# Antibody substitutions against Stage V sporulation protein S

Target, bacterial Stage V sporulation protein S: METLKVSSKSNPNKVAGAIVGSLNKNEKLEIQAIGAGAVNQASKALAVARRFLAEEGKDLYAVPGFIEVEIDGETRTGITFRVYLTKKKAE

Starting antibody Fv, with heavy (HC) and light (LC) chains each numbered sequentially: VH: QITLKESGPTLVKPTQTLTLTCTFSGFSVDEISLEVSWIRQPPGKALEWLASIFVFDSKVNNPSLKSRLTVTKDTSKNQVVLTMTNMDPVDTATYYCARSFWDYFSPGDLDIWGQGTLVTVSS VL: DIQMTQSPSSLSTSVGDRVTITCRASQDINSYLAWYQQKPGKAPKLLIYAADSLQSGVASRFSGSGSGTDFTFTISSLQPEDVATYFCQQYHGFPFTFGQGTKLEIK

Folding the sequences together gives this model.
Amino acid sequence: METLKVSSKSNPNKVAGAIVGSLNKNEKLEIQAIGAGAVNQASKALAVARRFLAEEGKDLYAVPGFIEVEIDGETRTGITFRVYLTKKKAE
Amino acid sequence: QITLKESGPTLVKPTQTLTLTCTFSGFSVDEISLEVSWIRQPPGKALEWLASIFVFDSKVNNPSLKSRLTVTKDTSKNQVVLTMTNMDPVDTATYYCARSFWDYFSPGDLDIWGQGTLVTVSS
Amino acid sequence: DIQMTQSPSSLSTSVGDRVTITCRASQDINSYLAWYQQKPGKAPKLLIYAADSLQSGVASRFSGSGSGTDFTFTISSLQPEDVATYFCQQYHGFPFTFGQGTKLEIK
């Protein structure tokens, strides 16, 4: 599964471009965020990606999880989103 | 060291199609967290964003130019290619490519630019 | 489209002076604003991102502030090498748009 890292300062529109590309190619993607700010930007990017996908009759859903990453000899806990492509639902 | 370099014609006649190539050194265009933008600057005027391309040919064009622009990646040559149709003297500008790359702690703003290439459109 | 209005359009001041440049967005762009320096014949160089964050390797005399629609770029003590055109860019939404620039000169 392709992985996409996000920072607390990441641009949601640019991250959404990568989300759409990855879902259209592979139908799945994992997003990884360390810290609350990065989780916020990842969530915003998912929302923006949904708007792009809707123009193609598509949608996504995301399943949150945890990841442990070693940074400078310290273990950090981050949040993952496992993202899956789906068809846009009628209400 | 990461560098970007624009290449292509410096003189184009009106109505012709411009093709510019942005070549990456020290970094792969195949990265998932990469955005490559084409930006132009007419002499003495403001910068204008043209298009961005993301992983797997995901792209967004400036709506004022969208029917004229095509952006593609050639991962085998580590290049991004801009094609712009129906060139006009008002399209005379310096054309830049620039990248955004983001990571856990890297924000992904346009931190690396090519030197730019001046394209003159005249008869 | 989000319009970026930058002022002043040009500025002439002395080495050591404090320089202030402003940028106004036509709608709320949160903090999705960058400041660039461009010297003649050169590509733009990113100085400030996210309205107030200093890019790595950029001198600490450069700073940015603001959110929403009103943004300020400051050089705390102007140096001779700071002669350039400065401009803002919003990246809140497509199309990304730039201010017209402020040409900075030394008296």

All structures and binding changes here are computational predictions, unconfirmed by measurement.

## 1. HC S33Q+Y104F

Does HC S33Q+Y104F compromise recognition of the target?

No, predicted recognition improves, and this mutant becomes the best design so far. In CDR-H1, Ser33 only grazes target Leu4 and Lys5, whereas the longer Gln33 rests against them and hydrogen-bonds to the Lys5 backbone. In CDR-H3, Phe104 keeps tyrosine's packing with target Lys5, Gln32, Ile34 and Val69, but loses the Gln32 hydrogen bond and Ile71 contact. Neither substitution can be credited alone.

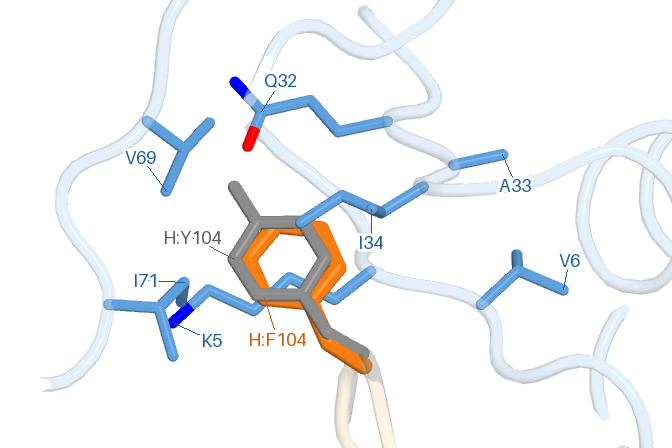
HC Y104F near target Lys5, Gln32 and Ile34, with the old side chain gray, the new one orange and target residues blue. These views use one predicted model apiece and draw its polar contacts as dashes; the discussion ignores those that don't recur across predictions.

## 2. HC F104D

Is complex formation favoured or disfavoured by HC F104D?

Strongly disfavoured in the prediction, so HC Phe104 stays. Aspartate makes no lasting target contact, and neighbouring HC Phe105 loses target Ile71. A short, charged side chain probably cannot replace a ring against nonpolar target Ile34 and Val69.

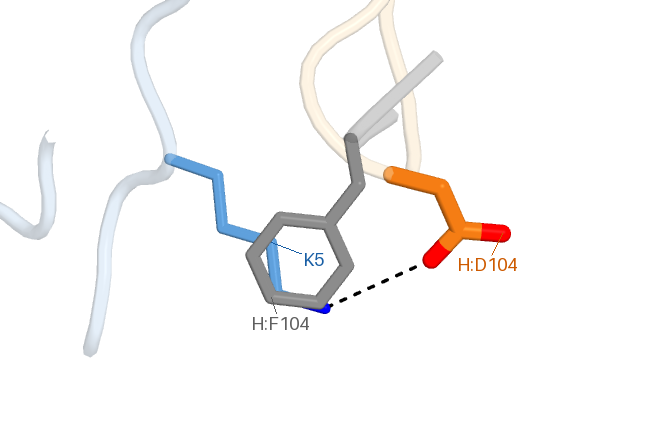
HC F104D near target Lys5, with the old binder superimposed on the new pose.

## 3. HC F104L

What is the net effect on binding when the best design so far takes HC F104L?

A large predicted loss, and the mutant is dropped. Leucine still meets target Lys5, Gln32 and Ile34 but misses Val69. Hydrophobicity alone seems insufficient here, suggesting that the ring's reach or flat shape matters.

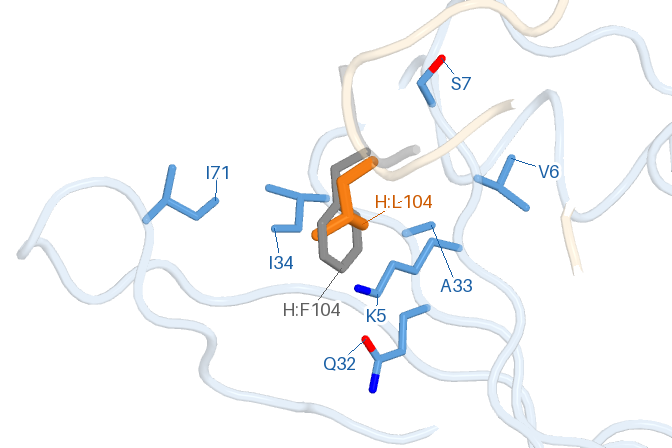
HC F104L beside target Lys5, Gln32 and Ile34.

## 4. HC P107Q

How does HC P107Q rate as a modification to binding?

Most likely neutral, by the prediction, so HC Pro107 stays. Either residue at this CDR-H3 position lies against target Lys9, and glutamine's amide adds no hydrogen bond to the target. Gains and losses elsewhere may offset each other.

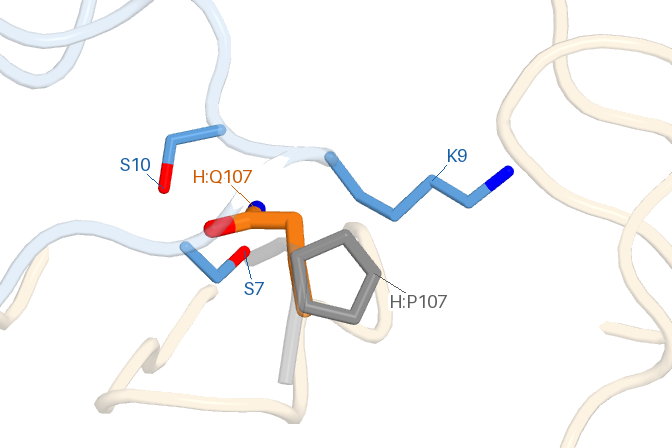
HC P107Q beside target Ser7, Lys9 and Ser10.

## 5. HC S100E + LC Y32F

Does HC S100E + LC Y32F compromise recognition of the target?

Yes, predicted recognition suffers badly, and neither substitution is kept. In CDR-H3, Glu100 replaces serine's hydrogen bond to target Lys14 with a salt bridge, while HC Glu35 loses its packing on that lysine. In CDR-L1, Phe32 touches target Ser10, Asn11 and Pro12 but lacks tyrosine's hydrogen bonds to Gln41 and Lys44. Crowded acids, the missing hydroxyl or both could be responsible.

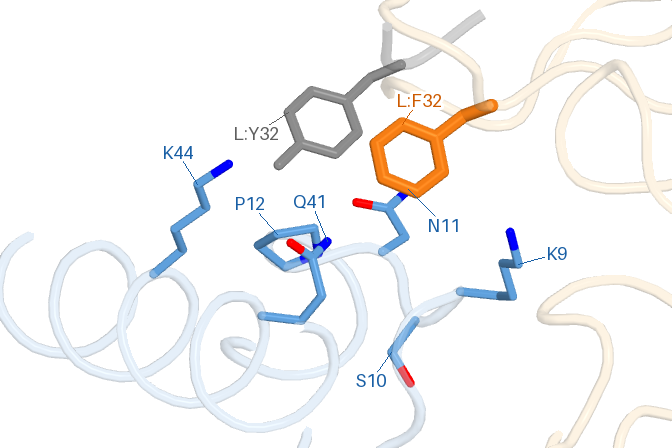
LC Y32F near target Pro12, Gln41 and Lys44.

## 6. HC F56I + LC F94A

Is complex formation favoured or disfavoured by HC F56I + LC F94A?

Disfavoured, as modelled, so the pair is set aside. In CDR-H2, Phe56 covers target Gly21, Ser22 and Lys25, whereas Ile56 merely brushes Lys25. In CDR-L3, Ala94 gives up the ring's contacts with target Asn13 and Phe52. Both substitutions reduce packing against the target's helices, and either could explain the loss.

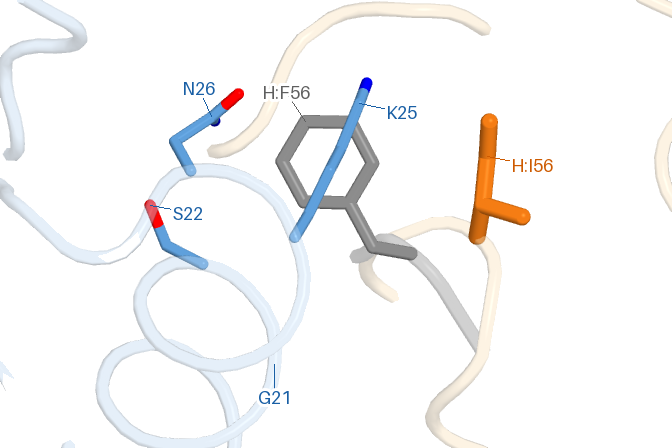
HC F56I near target Gly21, Ser22 and Lys25.

## 7. HC F105Y

What is the net effect of HC F105Y on binding?

A large computed loss, so HC Phe105 remains. Both rings at this CDR-H3 position touch target Ile71. Elsewhere, HC Ile32 loses target Leu4 and LC Tyr49 loses target Lys9, although backbone hydrogen bonds appear. These contacts do not clearly explain so large a drop.

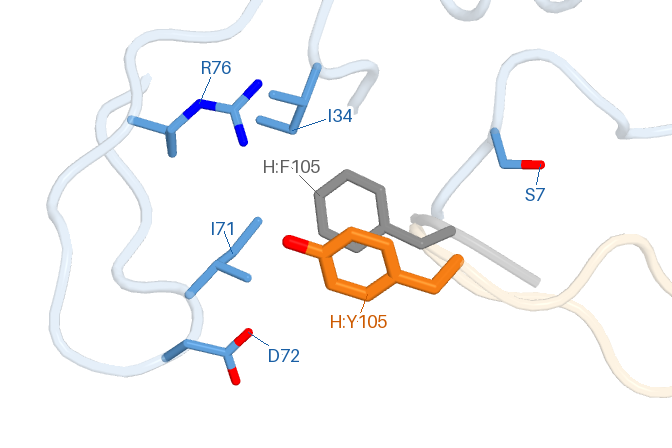
HC F105Y near target Ile34, Ile71 and Arg76.

## 8. HC F54I

How does HC F54I rate as a change to binding?

Most likely very harmful, the prediction says, and it is discarded. Phe54 in CDR-H2 lies against target Lys14 and Gly17, while isoleucine finds no stable contact. HC Glu35 also loses its packing on target Lys14. Glycine leaves a helix surface exposed, which a flat ring probably covers better than a branched chain.

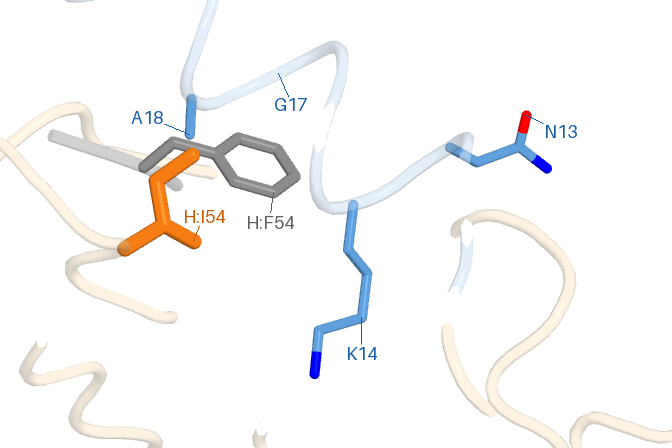
HC F54I beside target Lys14, Gly17 and Ala18.

## 9. HC E35Q

Does HC E35Q compromise recognition of the target?

Yes, predicted recognition is severely compromised, so HC Glu35 stays. Glutamine at this CDR-H1 position still touches target Lys14 but cannot form the salt bridge. Because the side chains are similar in size, charge is the likely cause. A new bridge from HC Asp109 to the same lysine apparently fails to compensate.

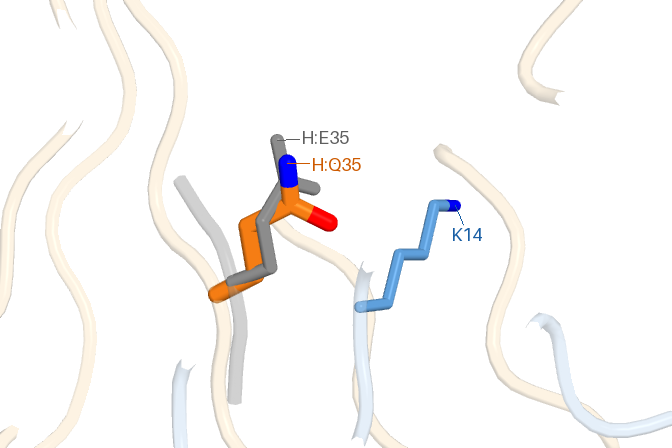
HC E35Q beside target Lys14.

## 10. HC Q33N+E35P

Is complex formation favoured or disfavoured by HC Q33N+E35P?

Strongly disfavoured by the computation, and both substitutions are dropped. The mutant cannot be placed reliably on the target, so its contacts are unknown. HC Asn33 may be too short to reach the target Lys5 backbone, while HC Pro35 removes the charge that paired with target Lys14 and may distort the antibody's backbone.

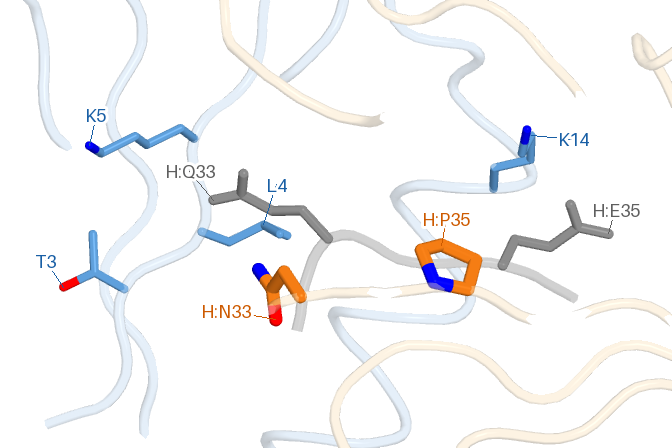
HC Q33N+E35P with target Leu4, Lys5 and Lys14.

## 11. HC F104M

What is the net effect on binding when the best design so far takes HC F104M?

A large predicted loss, leaving HC Phe104 in place. Methionine keeps target Lys5 and Ile34 but loses Gln32 and Val69. Nearby HC Trp102 also loses target Leu4 and its hydrogen bond to the Lys5 backbone. Together with the aspartate and leucine mutants, this suggests that the position needs an aromatic ring.

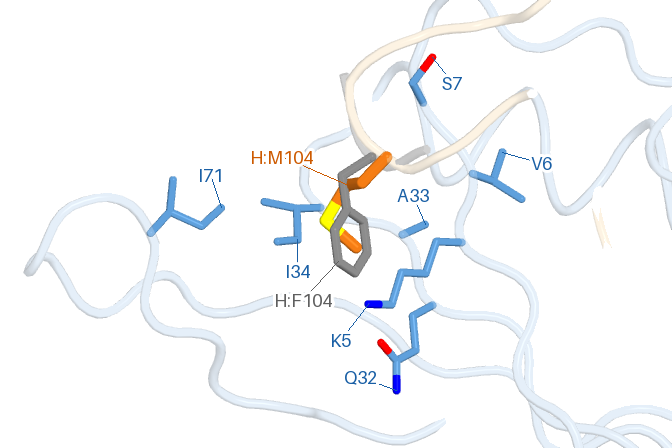
HC F104M near target Lys5, Gln32 and Ile34.

## 12. HC F56Y+W102Y

How does HC F56Y+W102Y rate as a modification to binding?

Most likely harmful, as predicted, so it is not carried forward. HC Tyr56 retains phenylalanine's contacts and adds a hydrogen bond to target Glu2. In CDR-H3, however, Trp102 spans target Leu4, Lys14, Val15 and Ala18 and bonds to the Lys5 backbone, whereas tyrosine keeps only Lys14. Losing the broad indole is the likelier cause, though no mutant isolates it.

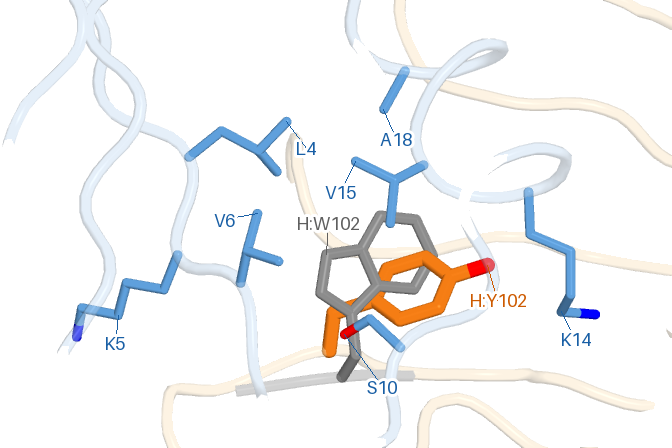
HC W102Y among target Leu4, Lys5, Lys14, Val15 and Ala18.

## 13. HC P107D

Does HC P107D compromise recognition of the target?

No, modelled recognition improves, making this the best design so far. HC Asp107 preserves the contact with target Lys9 and adds a hydrogen bond to Ser10. Since glutamine made little difference here, a short, negatively charged acceptor may particularly suit this serine- and lysine-bearing target loop.

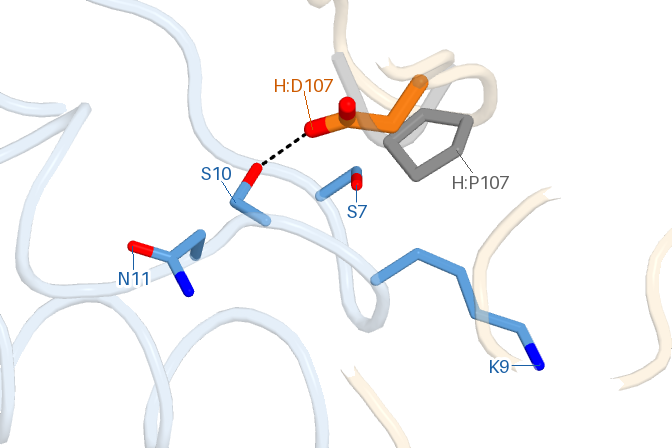
HC P107D beside target Ser7, Lys9 and Ser10.

## 14. HC F56H

Is complex formation favoured or disfavoured by adding HC F56H?

Favoured in the prediction, and this mutant becomes the best design so far. HC His56 keeps target Gly21 and Lys25, loses Ser22, and both touches and hydrogen-bonds to Glu2. Histidine plausibly succeeds by combining a flat ring with a polar donor. Tyrosine also bonded to target Glu2, but HC W102Y may have masked any benefit.

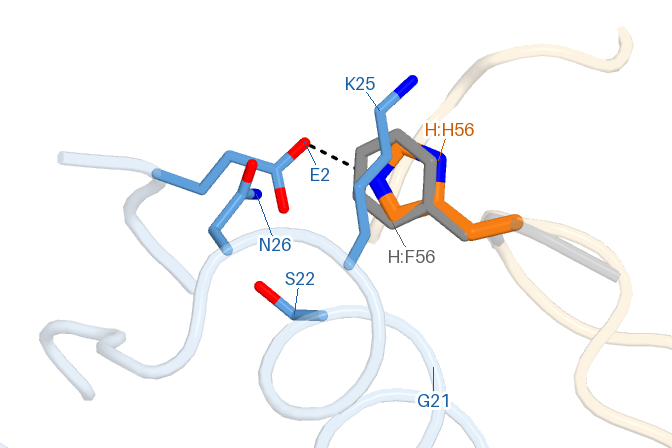
HC F56H near target Glu2, Gly21 and Lys25.

## 15. HC F54L

What is the net effect of HC F54L on binding?

A large computed loss, so HC Phe54 is retained. Leucine only skims target Lys14 and loses Gly17. As with isoleucine, an aliphatic side chain seems unable to reproduce the ring's fit against this helix.

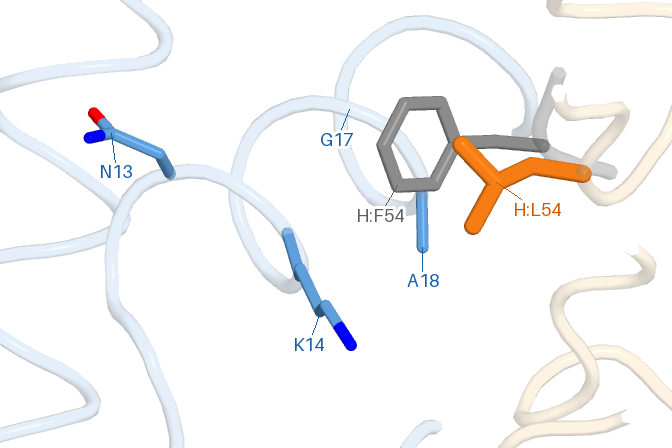
HC F54L beside target Lys14, Gly17 and Ala18.

## What the target wants from a binder

The best design overall carries HC S33Q+F56H+Y104F+P107D and is predicted to bind far better than the starting antibody.

Its sequence: VH: QITLKESGPTLVKPTQTLTLTCTFSGFSVDEIQLEVSWIRQPPGKALEWLASIFVHDSKVNNPSLKSRLTVTKDTSKNQVVLTMTNMDPVDTATYYCARSFWDFFSDGDLDIWGQGTLVTVSS VL: DIQMTQSPSSLSTSVGDRVTITCRASQDINSYLAWYQQKPGKAPKLLIYAADSLQSGVASRFSGSGSGTDFTFTISSLQPEDVATYFCQQYHGFPFTFGQGTKLEIK

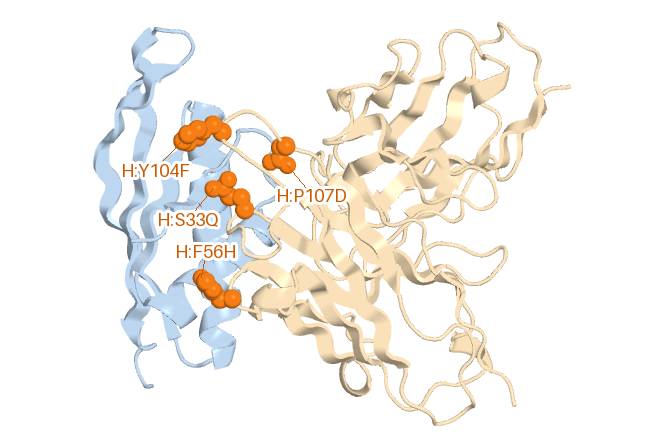
The whole final complex, with the target pale blue, the binder pale orange and the side chains that differ from the start as orange spheres.

The predictions favour an interface built around target Lys14, with an acid at HC 35 to pair with its charge and phenylalanine at HC 54 lying along its helix. They also favour phenylalanines at HC 104 and 105 against the strand surface around target Ile34 and Ile71. HC Trp102, HC Ser100, LC Tyr32 and LC Phe94 look worth keeping, although each was changed only alongside another residue.

Polar side chains appear useful where they can reach a partner: HC Asp107 at target Ser7 and Ser10, HC His56 at target Glu2 and, less certainly, HC Gln33 at the target Lys5 backbone.

The predictions argue against replacing the rings at HC 54 or 104 with nonaromatic side chains, neutralising HC Glu35, or adding a hydroxyl to HC Phe105. At these positions, even substitutions that look conservative carry a large predicted cost.